Client: My target is the LPS-assembly lipoprotein LptE from Pelagibacter: MIAKYLKIFNIFLILIFTYNCGFKPVLVGSDYNFSILVDKSSGNDQVNYKIKEKLKVVDGRNRTFKVIINTEETIKTISKDLKGDPTIYEIEINLDYKLTENNKVLIHKSSTQSSTYNNIQDKFELSKSKEILRDNLIDNLVSDIINSAGNLIVNPMGNDN

My starting minibinder is: SEHKLAMLKYQAMMIRIYITLLKILAEITKKFIKKQKEGSEEYKDLMELLSDLQVQISQANSKLYQTEQAIKFLEKMMAAEANQ

In silico complex, binder last:
Amino acid sequence: MIAKYLKIFNIFLILIFTYNCGFKPVLVGSDYNFSILVDKSSGNDQVNYKIKEKLKVVDGRNRTFKVIINTEETIKTISKDLKGDPTIYEIEINLDYKLTENNKVLIHKSSTQSSTYNNIQDKFELSKSKEILRDNLIDNLVSDIINSAGNLIVNPMGNDN
Amino acid sequence: SEHKLAMLKYQAMMIRIYITLLKILAEITKKFIKKQKEGSEEYKDLMELLSDLQVQISQANSKLYQTEQAIKFLEKMMAAEANQ
Repeated sequence: MIAKYLKIFNIFLILIFTYNCGFKPVLVGSDYNFSILVDKSSGNDQVNYKIKEKLKVVDGRNRTFKVIINTEETIKTISKDLKGDPTIYEIEINLDYKLTENNKVLIHKSSTQSSTYNNIQDKFELSKSKEILRDNLIDNLVSDIINSAGNLIVNPMGNDN
Repeated sequence: SEHKLAMLKYQAMMIRIYITLLKILAEITKKFIKKQKEGSEEYKDLMELLSDLQVQISQANSKLYQTEQAIKFLEKMMAAEANQ
């Protein structure tokens, strides 16, 4: 009874804010004056593939960077019930990347993104929730790479310290 | 460029409001869960809603993160243009 009313309100919130925020990327290709191509990848193949696909949003022609990526995905139980059964999982993706230009490493950084999700009884819905969160984490990692490349535009010498 | 920066800042503000409302609904949902017998249909439905809300909060946080990174990018580009 109460759940139905709360679910209806949740749908109402989604509809209102979907119209305000839209579905398109925050910036489009014409907003970038550089491009980033994945040169080499290692670690988690699915994460690497998604990073490569998502980097296509940067398609400027002024400068072309290459990126060497290494990724790792881990899933941990962070909460258990009184019987010791998992109740909350944490998904974490670690990214190590090198932005290069003309085979010279300009930036070498690490980025970590994580999120939590409940262990629910419906395993199909659990898997679906996990995949949505995973895609969100990958979007954030791609944003980190793009922001680092933007920093190179401001400082062309590349201060990789 | 100034137009796009103002739009992104507005978007970030709207996303923050949305996240706040989702978190309030999640807290209300948690309070009602505590009033239900474990195993009841209402308990199950509320737990499913809470899981959905947490996914929605994560999606909104991701969009906010991307929006804030885009703001940083445009501010860097505008600063570079000013220093030409």

Consultant: Every structure and change in binding discussed here is predicted, not measured.

Client: Is this binder improved by L46F+A70I?

Consultant: It appears not; predicted binding worsens. Binder Phe46 extends leucine's contact with target Ala3 to Ile2 and Leu6, but binder Glu42 loses its backbone hydrogen bonds to target Met1 and Ile2, perhaps displaced by the ring. Ile70 only grazes target Val26, where alanine nestled against Val26 and Leu27. The starting design stays.

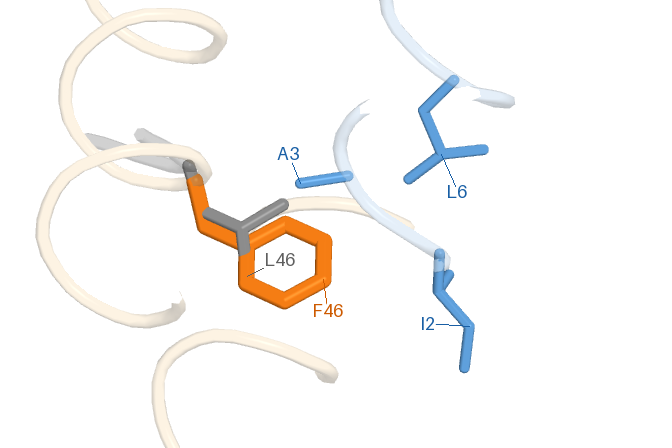
L46F beside target Ile2, Ala3 and Leu6, with the old side chain gray, the new one orange and target residues blue. Here and below, any dashes link polar atoms that lie close in one sampled model; the description keeps to bonds found in a majority of the models.

Client: So if I introduce S51L+Q59E, does binding go down?

Consultant: No, it is predicted to go up. Binder Ser51 hardly reached the target, whereas leucine settles among target Tyr117, Ile120, Leu126 and Ser129. Glu59 keeps glutamine's contact with target Ile132 and adds Asn136. Covering that largely hydrophobic patch plausibly helps, though the substitutions aren't separated. Both carry forward into the best design so far.

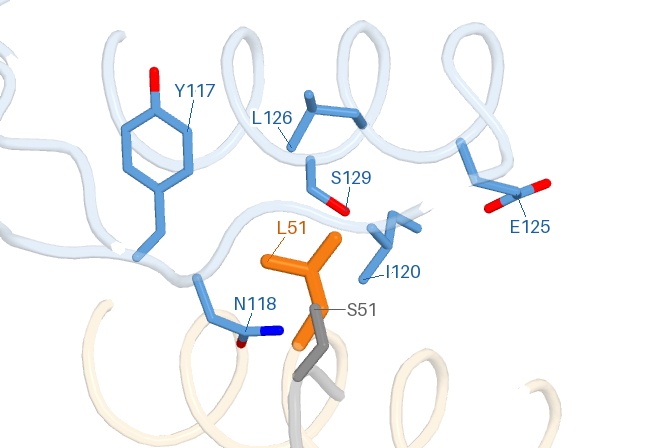
S51L with target Tyr117, Ile120, Leu126 and Ser129.

Client: Should E42R+L51M+E59M be avoided?

Consultant: Yes, predicted binding drops sharply. Binder Glu42 hydrogen-bonded to the backbone of target Met1, Ile2 and Ala3, and arginine loses those bonds. A carboxylate suits the exposed backbone NH groups at the start of a helix, while a positive side chain does not. Met51 trades target Leu126 for Asn118, and Met59 lets go of target Asn136. I'd keep none of them.

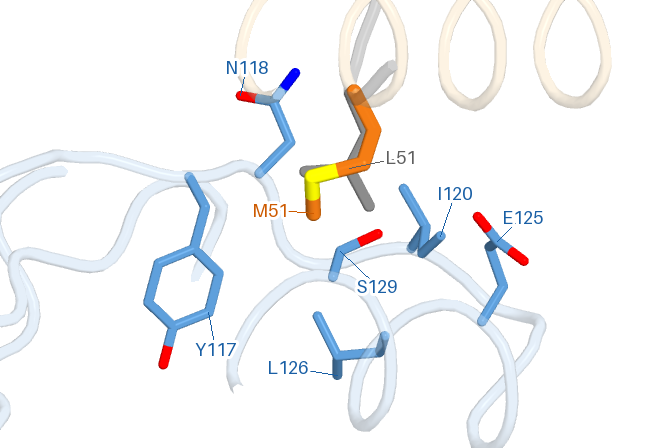
L51M with target Tyr117, Asn118, Ile120, Leu126 and Ser129.

Client: What's the verdict on E48K+L51T+Y65R?

Consultant: Unfavourable, with much weaker predicted binding. Binder Lys48 replaces a like-charge encounter with target Asp122 by a salt bridge to Glu125. But Thr51 abandons leucine's hydrophobic patch for a hydrogen bond to target Asn118, and Arg65 loses tyrosine's contact and hydrogen bond with target Asp144. The losses seem to outweigh the better charge pairing, so the set is dropped.

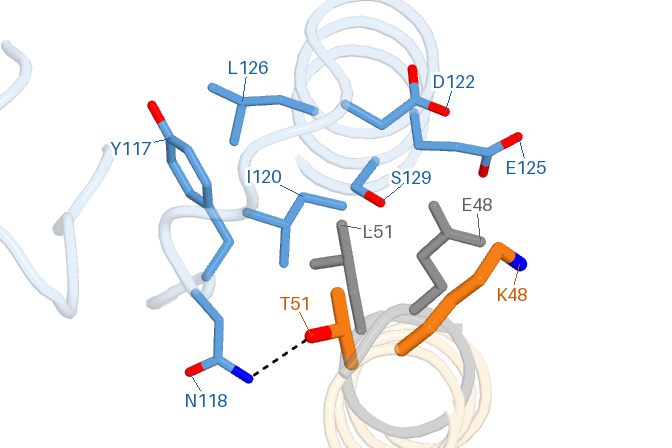
L51T and E48K with target Tyr117, Asn118, Ile120, Asp122, Glu125 and Leu126.

Client: Is the binder improved by Q36W+S62M?

Consultant: It appears not; modelled binding is far worse. Binder position 36 lies in a loop and makes no lasting target contact with either residue. Binder Ser62 hydrogen-bonded to target Asn140 and the backbone of Asn136, while methionine merely rests against Asn136. Binder Leu51 also slips off target Tyr117 and Leu126. I suspect a long nonpolar chain fits poorly between those asparagines. Neither substitution stays.

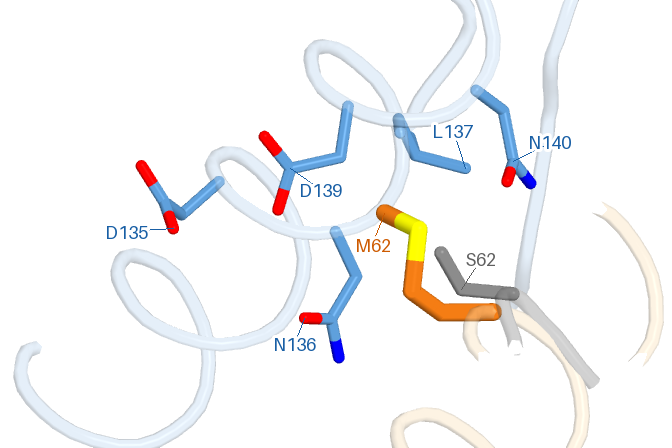
S62M with target Asn136, Asp139 and Asn140.

Client: If I introduce Y65F+T67G, does binding go down?

Consultant: No, it holds about steady in the prediction. Without its hydroxyl, binder Phe65 loses target Asp144 but still lies against Asn140, suggesting that this hydrogen bond is dispensable. Binder position 67 only skims the target as either threonine or glycine. The best design so far is unchanged.

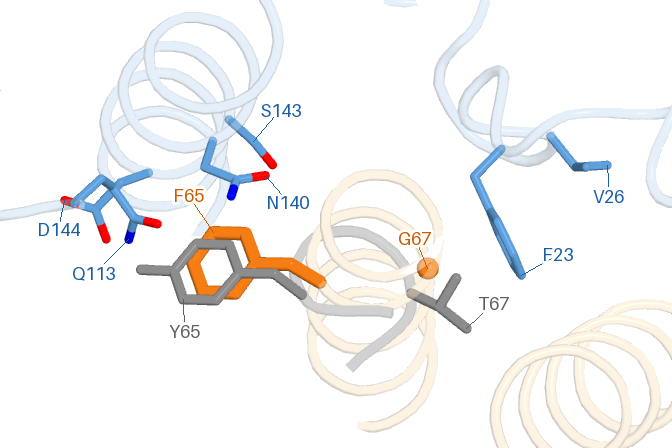
Y65F and T67G with target Phe23, Val26, Asn140 and Asp144.

Client: Should L51I+A70G be avoided?

Consultant: Yes, computed binding drops. Binder Ile51 retains only target Ile120 from leucine's patch, so shape seems to matter as well as hydrophobicity. Gly70 nearly loses alanine's contact with target Leu27, and glycine also tends to destabilise helices. Either could be responsible, and neither is kept.

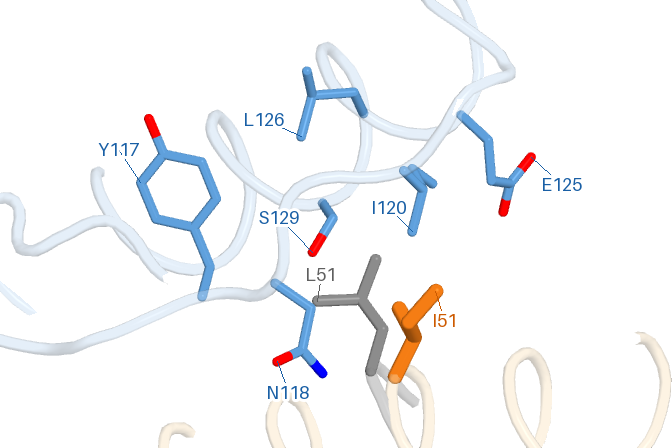
L51I with target Tyr117, Ile120, Leu126 and Ser129.

Client: What's the verdict on M47Q?

Consultant: Favourable: predicted binding improves. Binder Met47 only brushed target Asn118, Asn119 and Ile120. Glutamine hydrogen-bonds to Asn118 through both its side chain and its backbone. An amide can donate and accept hydrogen bonds, which probably makes it a better partner for asparagine. This becomes the best design so far.

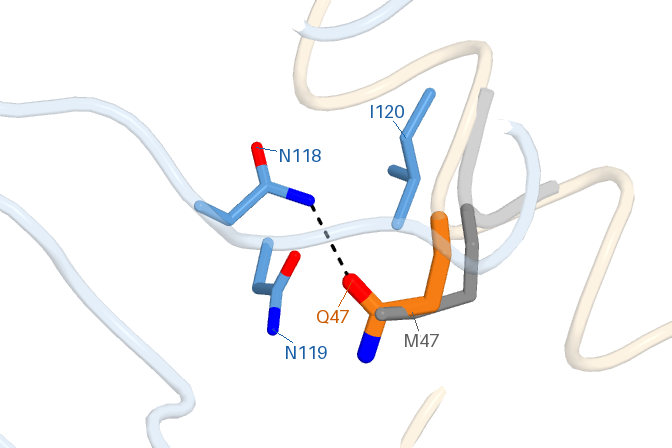
M47Q with target Asn118, Asn119 and Ile120.

Client: Is the binder improved by Q47M+S62N+Y65R?

Consultant: It appears not; predicted binding falls steeply. Binder Met47 gives up the side-chain hydrogen bond to target Asn118, undoing the previous gain. Asn62 leaves target Asn136 and Asn140 to bond with Asp139. Arg65 replaces tyrosine's hydrogen bond to target Asp144 with a salt bridge and bonds to the Asn140 backbone, yet that doesn't rescue the variant. All are discarded.

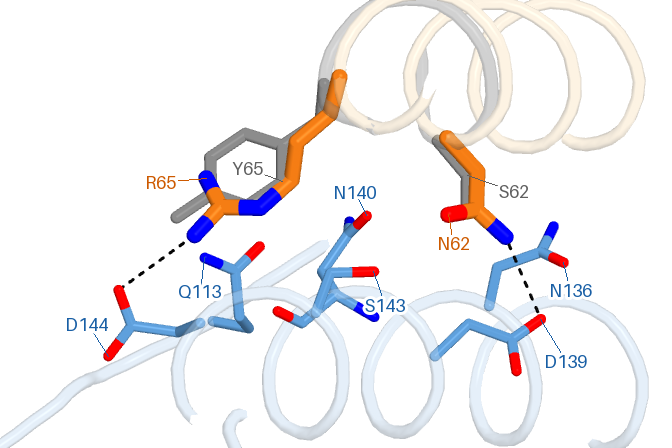
Y65R and S62N with target Asn136, Asp139, Asn140 and Asp144.

Client: So if I introduce Q54R+A80M, does binding go down?

Consultant: No, the prediction barely moves. Binder Arg54 stays against target Tyr117 and exchanges glutamine's hydrogen bond to the Asn118 backbone for one to Thr116, perhaps an even trade. Met80 reaches target Val154, which alanine scarcely met, without evident benefit. Neither carries forward.

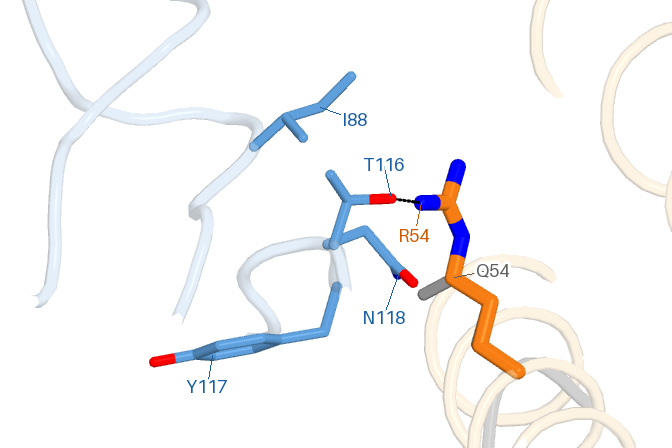
Q54R with target Thr116, Tyr117 and Asn118.

Client: Should I15L+Y18A+Q69N be avoided?

Consultant: No, the combination boosts predicted binding. The shorter binder Asn69 keeps glutamine's hydrogen bond to target Asp144 and contact with Asn147, and adds a hydrogen bond to Ser143. Leu15 moves from target Phe23 to Cys21. Ala18 keeps target Phe17 but loses tyrosine's contacts with Leu13 and Phe23, while binder Met14 gains target Asn20. Smaller side chains may let the helices seat better, though no single substitution can take the credit. This is now the best design so far.

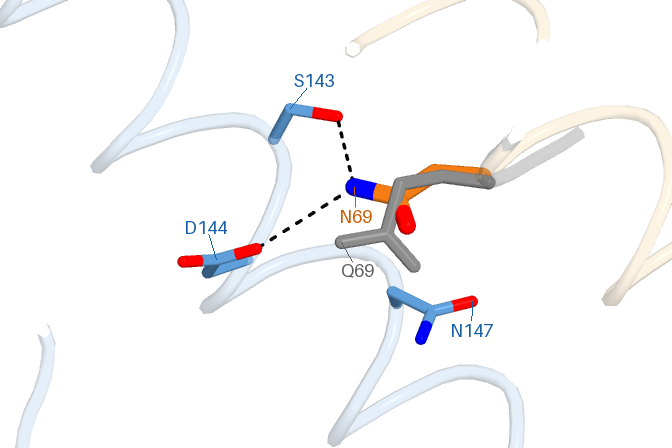
Q69N with target Ser143, Asp144 and Asn147.

Client: What's the verdict on L8M+F32W+L53Y?

Consultant: Neutral. Predicted binding is essentially unchanged. Binder Met8 lies against target Val26 and Leu27, where leucine only grazed Val26. Trp32 meets target Ile2 just as phenylalanine did. Tyr53 keeps target Asn10 and adds a hydrogen bond to the Leu6 backbone. Meanwhile binder Met14 loses target Asn20 and binder Leu25 loses Asn10, possibly cancelling the gains. The set isn't adopted.

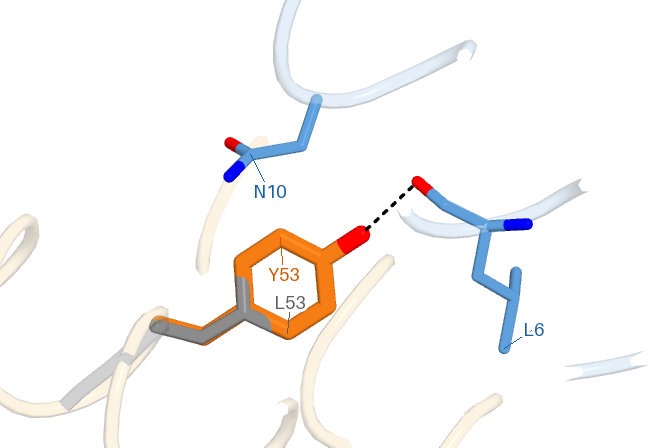
L53Y with target Leu6 and Asn10.

Client: Is the binder improved by L8A+S58Q?

Consultant: It appears not; modelled binding weakens. Binder Ala8 sits closer to target Val26 than leucine did. Gln58 retains serine's hydrogen bond to target Asn136 and adds one to the Leu133 backbone. Those gains don't explain the drop, but binder Gln47 loses its bond to target Asn118 and binder Leu53 leaves Asn10, so the longer glutamine may be nudging the helix. Neither substitution is kept.

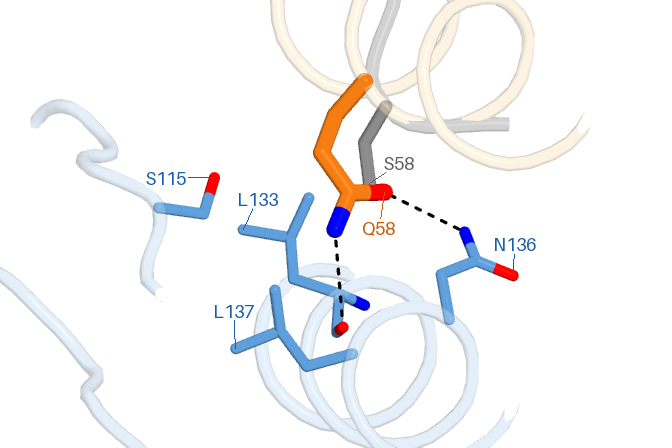
S58Q with target Leu133 and Asn136.

Client: If I introduce Q66I, does binding go down?

Consultant: No, it is expected to hold steady. Binder Gln66 only skirted target Val26, Asp139 and Ser143, and isoleucine merely skirts the latter two. With so little contact, the change in polarity seems unimportant. Gln66 stays.

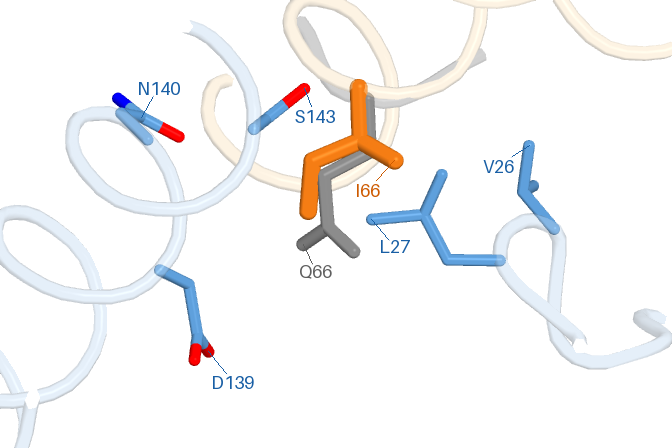
Q66I with target Val26, Asp139 and Ser143.

Client: Should D45E+Q66I be avoided?

Consultant: Not necessarily; it's predicted to be neutral. Binder Glu45, like aspartate, hardly reaches target Ala3 and Lys7, so its extra length brings no salt bridge. Ile66 again stays on the fringe of target Asp139 and Ser143. The best design so far stands.

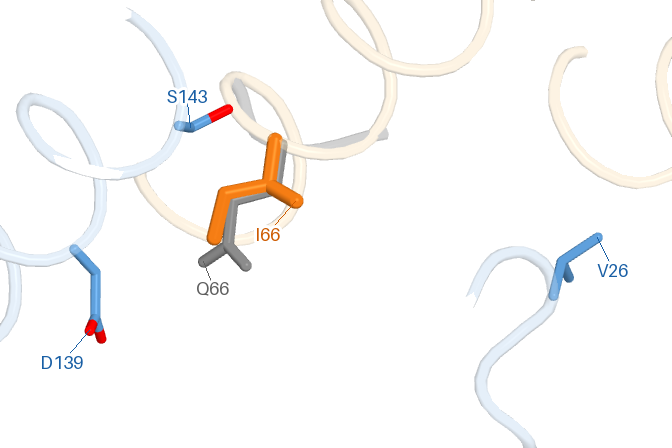
Q66I with target Val26, Asp139 and Ser143.

Client: Which design comes out best overall?

Consultant: The one carrying I15L+Y18A+M47Q+S51L+Q59E+Q69N. It is predicted to bind far better than the start, with a confidently modelled interface: SEHKLAMLKYQAMMLRIAITLLKILAEITKKFIKKQKEGSEEYKDLQELLLDLQVQISEANSKLYQTENAIKFLEKMMAAEANQ

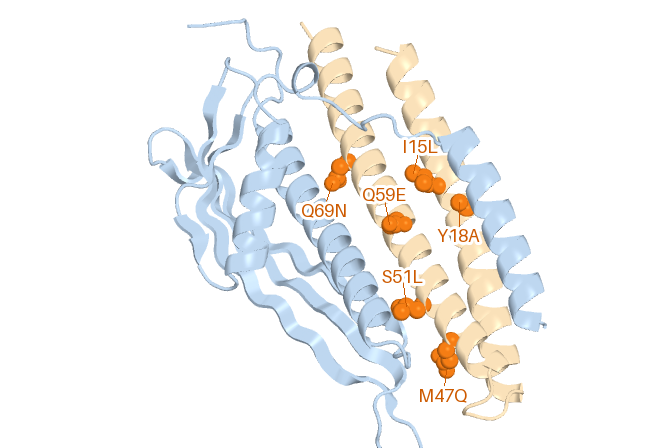
The whole final complex, with the target pale blue, the binder pale orange and side chains that differ from the start as orange spheres.

Client: What does this target want from a binder?

Consultant: The predictions favour a long second helix combining hydrophobic contacts with well-placed polar groups. They prefer leucine at binder position 51, against target Tyr117, Ile120, Leu126 and Ser129, and glutamine at 47, paired with target Asn118. Only Gln47's benefit is isolated; the other preferences are inferred from combinations.

They also favour binder Glu42 capping the target's first helix, Glu59 beside target Ile132, and small serines at 58 and 62 facing target Asn136 and Asn140. Further along, the binder seems suited by an aromatic ring at 65 against target Asn140, asparagine at 69 bonding to target Ser143 and Asp144, and alanine at 70 against target Leu27. On the binder's first helix, Leu15 and Ala18 provide compact nonpolar contacts with target Cys21 and Phe17.

The predictions argue against replacing binder Leu51, even with isoleucine or methionine, and against variants with arginine at 42 or 65, larger residues at 46, 58 or 62, or isoleucine or glycine at 70. Substitutions at the binder's fringe positions 45 and 66 make little computed difference, and an added contact or salt bridge is not by itself a sign of stronger predicted binding.